# Nanobody designs against a bacterial secretion system C-terminal sorting domain-containing protein

Target sequence: MIVNVAGDHELPAQFTLGQNYPNPFNPSTAIEYSVPQRTSVEIKVFDVLGREVATLLNEEKSAGVFTVRWDASGMASGVYFYQLQAGSFVDVKKLILLK

Starting nanobody, numbered sequentially along the chain: QVQLVESGGGLVQTGDSLRLSCAASGRTDNFFYDGWFRQAPGKERELVAAIFWEDGDIYYADFAKGRFTISRDNAKNMLYLRMSSLKPEDTAVYYCAAVALGRRGGKYEFNAYWGQGTQVTVSS

Folding the sequences together gives this model.
């Protein structure tokens, strides 16, 4: 008998990068993402010129749905981008900081 | 490599309008956004407005809202900035930018390409 303690609805079928919420935000926002199998996951924040301004996550994750938060208290208002990199999966979204 | 050439700058008076143009050639990368930046003497280069390629979304800096309009003609590879109600504090070199997301080794890499800039001077 194969025991699967996580059902299909608990394990995502694919990598996803969610839109941050709230957006616009001040000074904190949350980013939901999903991981379909154990993978090293990196989430970084960049300014409009592509300069890295934060690393929100850089660790191995098991399959699941997760949330990471960004506290941007030290950052200027404006547009930023966040990127999820996990294996061959890469996605980028924009977020708006309004102080 | 993408090459960007700005035009349309000049000396104008407070309250005047100008339209800046940016001709793009040689696009080979996956572009994320096109935009206008400006740099006044003694200040850092700052974003004025951007158009994102994926969704066509538009961002304006606070100082530009209601006065400036960014637009793009994809068939002609032209980016425009119409500036109205110009003020002395808008005096700056204006740069066209194209920002690409390239992939190298499975990671996105931001590459910014710049024009030479066009001077806008607004007299009181």
């Amino acid at each position: 008998m194969i025991v699967n303690v996580a059902g299909d609805h608990e394990l995502p079928a694919q990598f996803t990068l969610g839109q941050n919420y709230p957006n616009p935000f001040n000074p904190s926002t949350a980013i939901e993402y999903s991981v379909p199998q154990r993978t090293s996951v990196e989430i970084k924040v960049f300014d409009v010129l592509g300069r890295e301004v934060a690393t929100l996550l850089n660790e191995e994750k098991s399959a699941g749905v997760f949330t990471v938060r960004w506290d941007a208290s030290g950052m200027a208002s404006g547009v930023y981008f966040y990127q999820l990199q996990a294996g061959s999966f890469v996605d980028v979204k924009k977020l708006i900081l309004l102080k | 490599q993408v090459q960007l050439v700005e035009s349309g700058g000049g000396l104008v008076q407070t309250g005047d309008s100008l339209r800046l143009s940016c001709a793009a050639s040689g696009r080979t990368d996956n572009f994320f956004y096109d935009g206008w930046f400006r740099q006044a003497p003694g200040k850092e280069r700052e974003l004025v407005a951007a158009i994102f390629w994926e969704d066509g979304d538009i961002y304006y800096a606070d100082f530009a809202k209601g006065r400036f309009t960014i637009s793009r003609d994809n068939a002609k590879n032209m980016l425009y900035l119409r500036m109205s109600s110009l003020k002395p504090e808008d005096t700056a070199v204006y740069y066209c930018a194209a920002v690409a997301l390239g992939r190298r080794g499975g990671k996105y890499e931001f590459n910014a390409y710049w024009g030479q800039g066009t001077q806008v001077t607004v007299s009181s």

All structures and effects described here came from computational prediction, and none was confirmed by experiment.

## Design 1

The nanobody substitutions F32I and F52Q were computed to be strongly unfavorable. In CDR1, F32 had packed against target F81 and V92, while F52 in CDR2 lay against target F81 and K94. Without both rings, no reliable complex emerged, hinting that the cover over F81 mattered. The starting design remained the parent sequence.

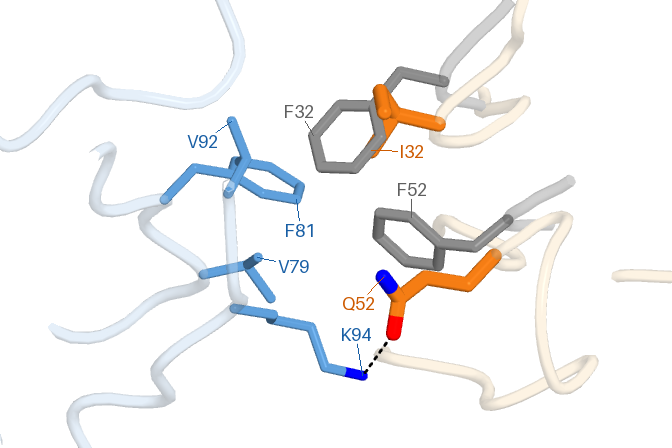
F32I and F52Q near target F81, V92 and K94, with old side chains gray, new ones orange and target residues blue. These views use one predicted model apiece and draw its polar contacts as dashes; some don't hold up in repeat predictions, and the text doesn't count them.

## Design 2

With F32L and Y108W, the nanobody was predicted to bind more tightly, and both were kept. L32 still met target F81 but left V92. In CDR3, Y108 had spanned target Q83, V90, D91 and V92, whereas W108 rested on V90 alone. These sparser contacts did not explain the gain.

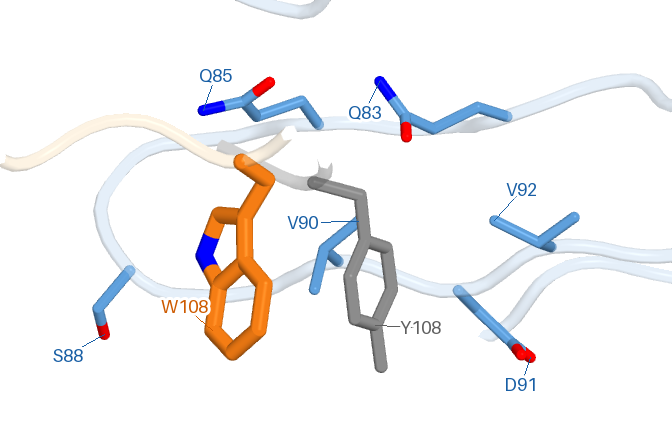
Y108W beside target Q83, V90, D91 and V92.

## Design 3

Y33I and Y59F weakened the modelled interaction and were dropped. Y33 had hydrogen-bonded to the backbone of target V48 and packed on V48 and F81; isoleucine, with no polar group, retained only F81. Binder F59 kept target G78 and V79 and added I96, making position 33 the likelier cause.

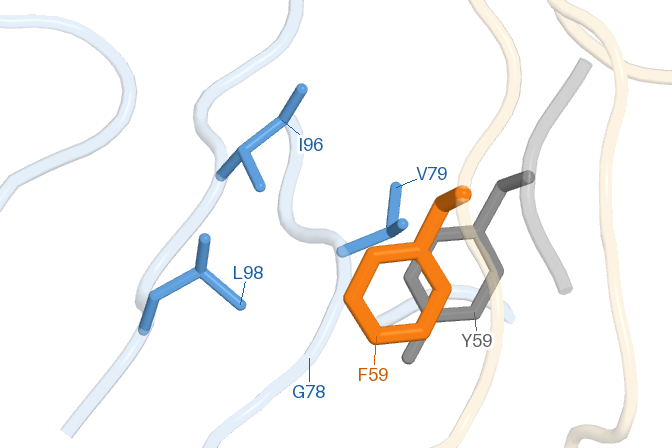
Y59F near target G78, V79 and I96.

## Design 4

Together, L32M, D57S and L101I were predicted to be harmless but no help, so the parent sequence stood. M32 reached target V92 as well as F81, and I101 sat on V92 as leucine had. In CDR2, S57 replaced a salt bridge to target K94 with a hydrogen bond.

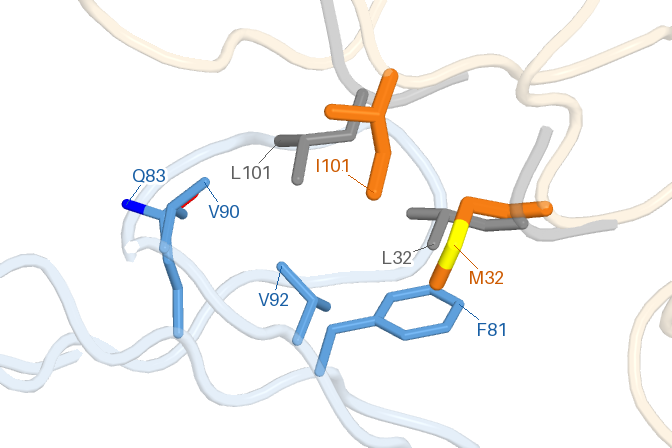
L32M and L101I beside target F81, V90 and V92.

## Design 5

V99L alone was computed to be favorable and joined the parent sequence. This CDR3 valine had only grazed target V48, but the longer leucine reached G50 and F81, probably filling space at the hydrophobic center. Nearby, binder F110 moved from target F81 to V92, and W108 gained target Q85.

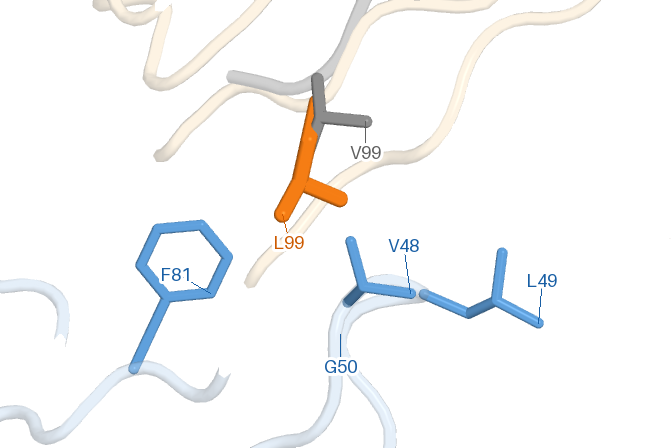
V99L among target V48, G50 and F81.

## Design 6

The nanobody carrying Y33K and L99F was predicted to bind far more weakly and was discarded. It could not be placed with confidence. Since Y33 and L99 had both lain against target F81, a buried charge, an oversized ring or both may have been responsible.

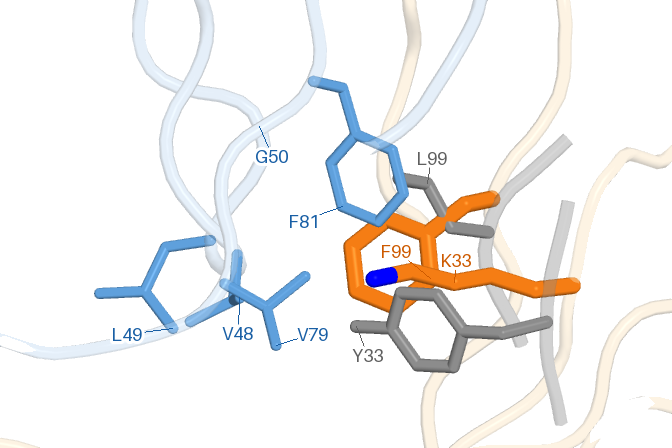
Y33K and L99F near target V48, G50 and F81.

## Design 7

Y33R, L101W and A112D were predicted to be harmful as a set, and none was retained. R33 preserved the hydrogen bond and packing at target V48 but lost F81. W101 kept target V90 and V92, adding D91 and a hydrogen bond to Q83, while binder W108 lost Q85. D112, like alanine, scarcely reached target L49. Losing the tyrosine ring was one plausible cost.

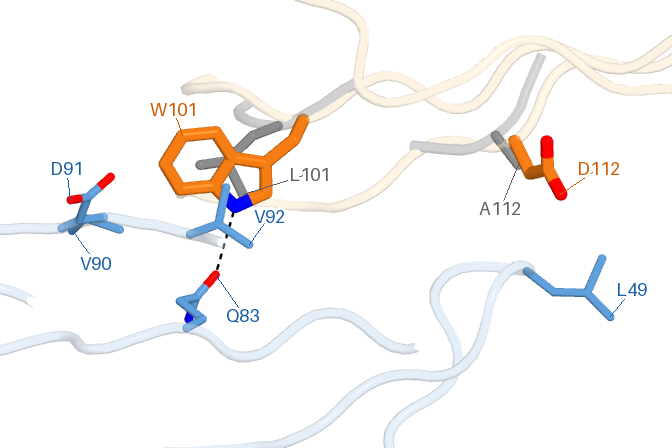
L101W and A112D with target L49, Q83, V90 and V92.

## Design 8

The modelled interaction became much weaker with F52H, D57F and K107R, leaving the parent sequence unchanged. H52 held target F81 and K94 but lost V79. F57 packed on target K94 and I96 at the expense of the salt bridge. K107 had just brushed target Q85; arginine paired with E42 but approached the like charge of K44. Any of these trades could have contributed.

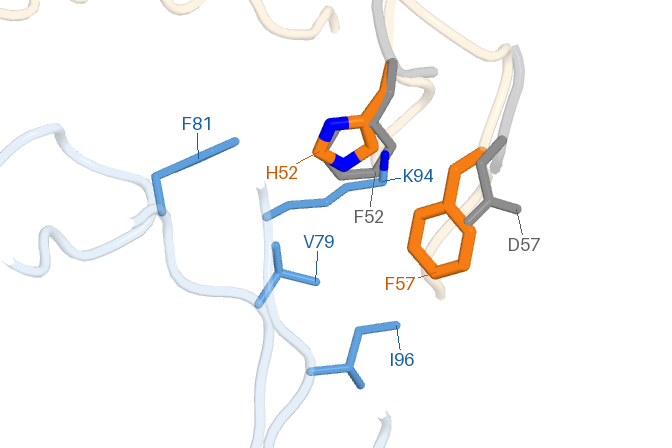
F52H and D57F beside target V79, F81, K94 and I96.

## Design 9

L101N was computed to be neutral and was not adopted. Asparagine stayed on target V92, gave up V90 and hydrogen-bonded to Q83. Where polar and nonpolar target residues met, a hydrogen bond apparently compensated for some packing.

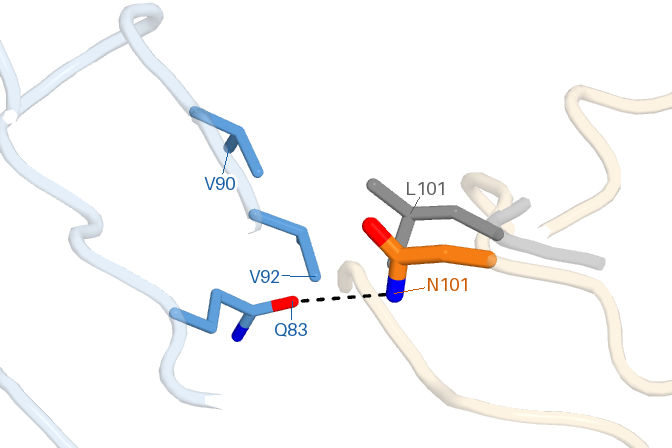
L101N near target Q83, V90 and V92.

## Design 10

F52D with F110M was predicted to be very harmful, and the pair was rejected. D52 formed a salt bridge to target K94 but abandoned the ring's packing on V79, F81 and K94, and binder L32 also lost F81. M110 kept target F46 and V92, losing only G50. The charge pair seemed a poor substitute for hydrophobic cover.

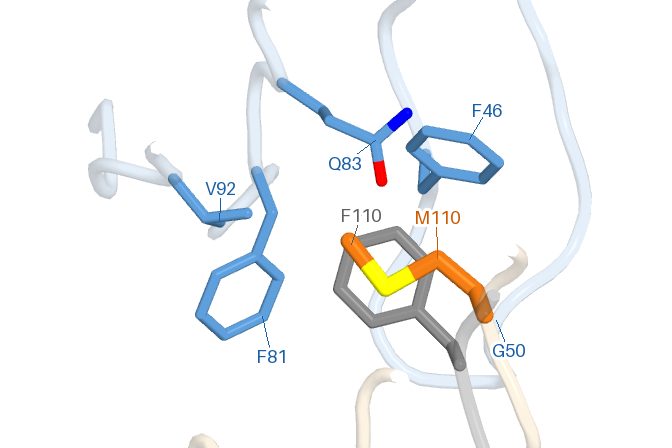
F110M among target F46, G50 and V92.

## Design 11

Predicted binding was far weaker for F52V and L99T, so the parent sequence was kept. No dependable pose was found. Both original residues had touched target F81, and their short, branched replacements presumably could not reach as far.

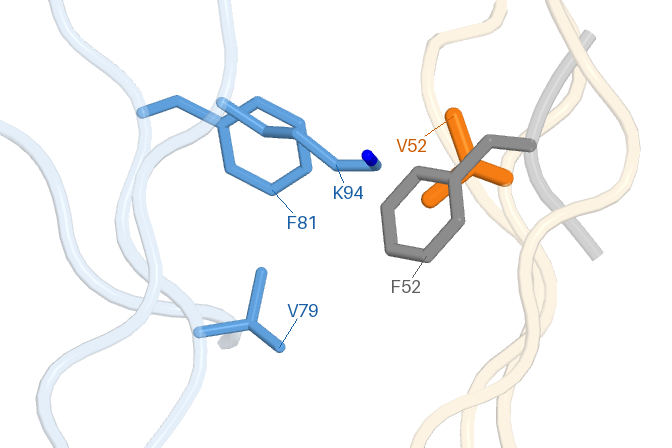
F52V near target V79, F81 and K94.

## Design 12

F52I and W108Y were computed to be unfavorable and were set aside. Y108 reproduced the tryptophan's packing on target Q85 and V90 and its backbone hydrogen bond to Q85. I52 kept target K94 but lost V79 and F81, suggesting that hydrophobicity without the ring's reach was insufficient.

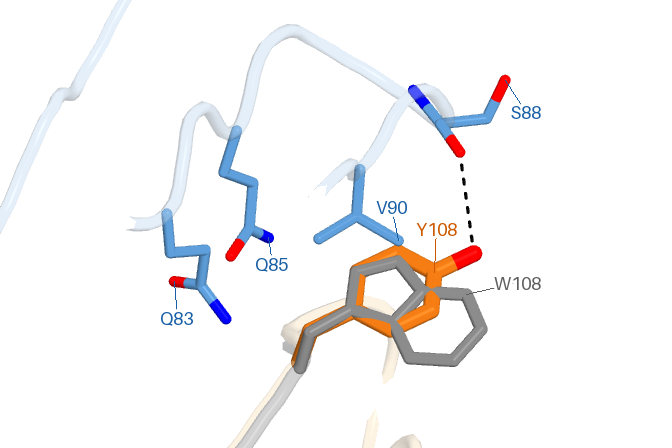
W108Y beside target Q85 and V90.

## Design 13

Combining L32K, Y33V and D55L greatly weakened the modelled interaction, and none was carried forward. K32 kept target V92 but left F81, while V33 lost both the hydrogen bond and the packing at target V48. L55 forfeited the salt bridge to target K94 and found no lasting partner. The damage may have been cumulative.

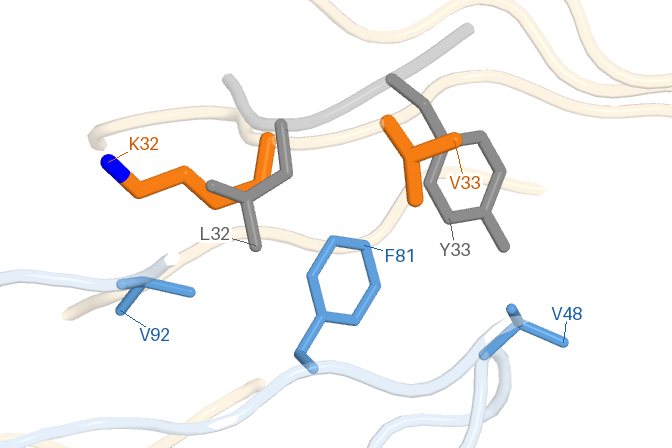
L32K and Y33V near target V48, F81 and V92.

## Design 14

With E54R, L101N and F110M, the modelled interaction grew stronger, giving a new parent sequence. E54 in CDR2 had formed a salt bridge with target K93. Arginine instead paired with D91, hydrogen-bonded to the V92 backbone and packed along K93 despite their like charges. N101 exchanged packing for a hydrogen bond to target Q83, and M110 matched the phenylalanine's contacts with target F46, G50 and V92. Because L101N alone had been neutral, E54R was a plausible contributor, though it was never isolated.

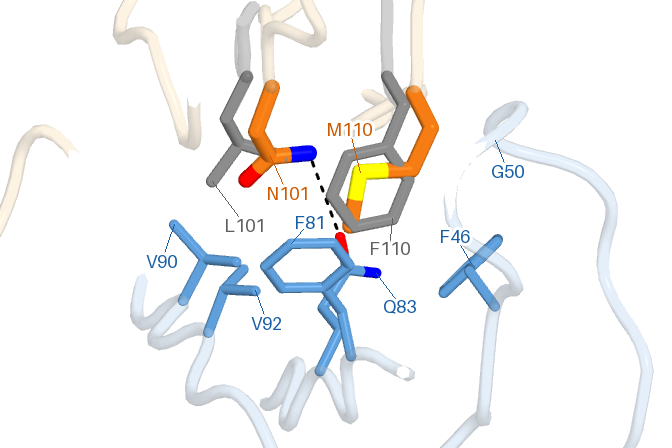
L101N and F110M with target F46, G50, Q83 and V92.

## Design 15

On its own, Y33H was computed to be strongly unfavorable, so tyrosine stayed. Histidine retained target F81 and the hydrogen bond to the V48 backbone but no longer packed against V48, and binder R54 lost its packing on target K93. The hydrogen bond was evidently not enough; the site seemed to need tyrosine's larger, less polar ring too.

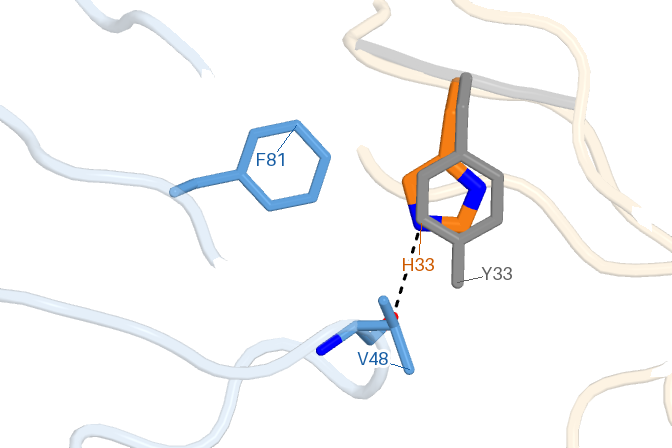
Y33H beside target V48 and F81.

## Design 16

R104V, W108Y and M110E gave a nanobody predicted to bind much more weakly, and it was dropped. The pose shifted: V104, replacing an arginine with no stable contact, took over target Q85 and V90, while Y108 moved onto target F46, G50 and Q83. E110 disengaged, and binder N101 lost its hydrogen bond. A carboxylate probably could not occupy methionine's nonpolar site.

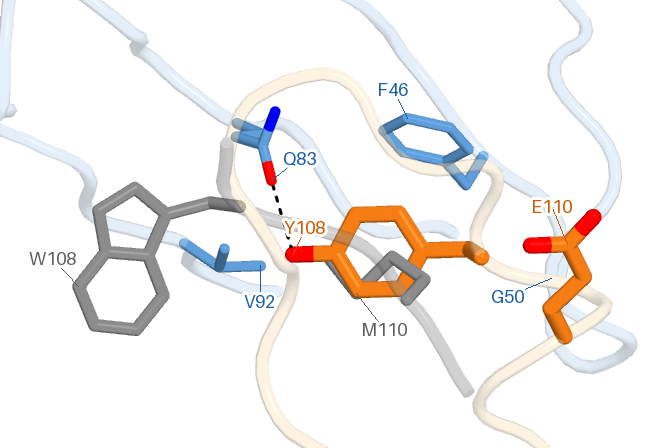
W108Y and M110E near target F46, G50, Q83 and V92, with the old binder laid onto the new pose.

## Design 17

L32M and A112I were predicted to be helpful, and both were kept. M32 covered target F81 and V92 as leucine had, but I112 packed against target L49, which alanine had hardly reached. Binder M110 moved from target V92 to F81, while F37 lost target V48 and L99 lost target G50. Better burial of L49 was a reasonable, unproven explanation.

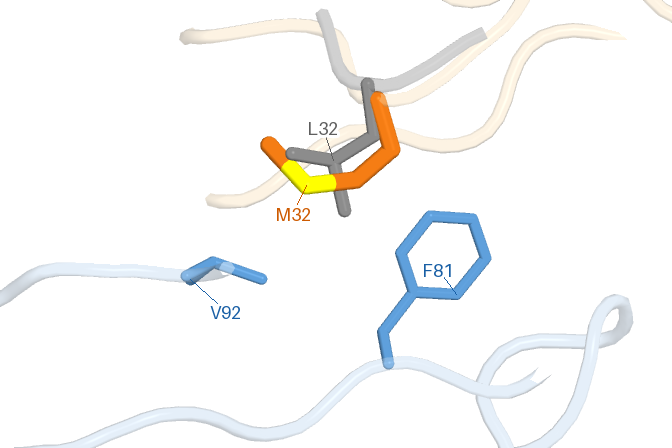
L32M beside target F81 and V92.

## The best design and what the target wants

Design 17 was the best overall, carrying F32M, E54R, V99L, L101N, Y108W, F110M and A112I. Its interface was modelled confidently, and it was predicted to bind far more tightly than the starting nanobody.

Final sequence: QVQLVESGGGLVQTGDSLRLSCAASGRTDNFMYDGWFRQAPGKERELVAAIFWRDGDIYYADFAKGRFTISRDNAKNMLYLRMSSLKPEDTAVYYCAALANGRRGGKWEMNIYWGQGTQVTVSS

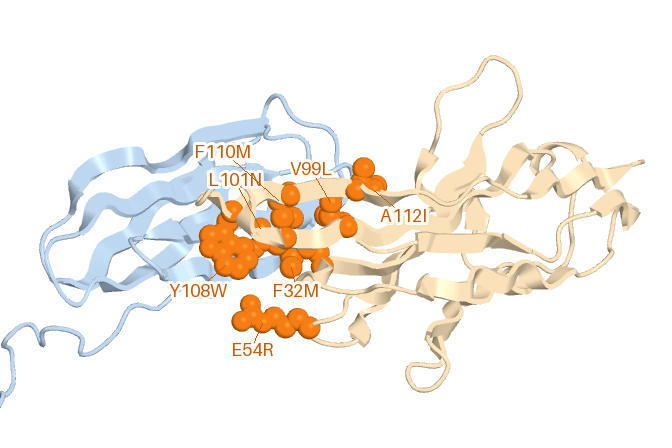
The final complex, with the target pale blue, the binder pale orange and side chains that differ from the start as orange spheres.

The predictions favored close hydrophobic packing around target F81 and the V48–G50 loop. Binder Y33 supplied both a ring and a hydrogen bond to the target backbone, and F52 spanned target V79, F81 and K94; every design replacing either fared worse. Leucine was preferred to valine at binder 99, and nonpolar side chains suited positions 32 (methionine or leucine), 110 (methionine or phenylalanine) and 112 (isoleucine). Binder I112 joined framework F37 and W114 around target L49, while W108 covered target Q85 and V90.

At the edges, the favored design used polar partners: binder D55 and D57 for target K94, R54 for target D91, and N101 for target Q83, although positions 57 and 101 tolerated alternatives. The predictions argued against shrinking the central side chains or placing charges among them, even when a hydrogen bond survived or a new salt bridge formed.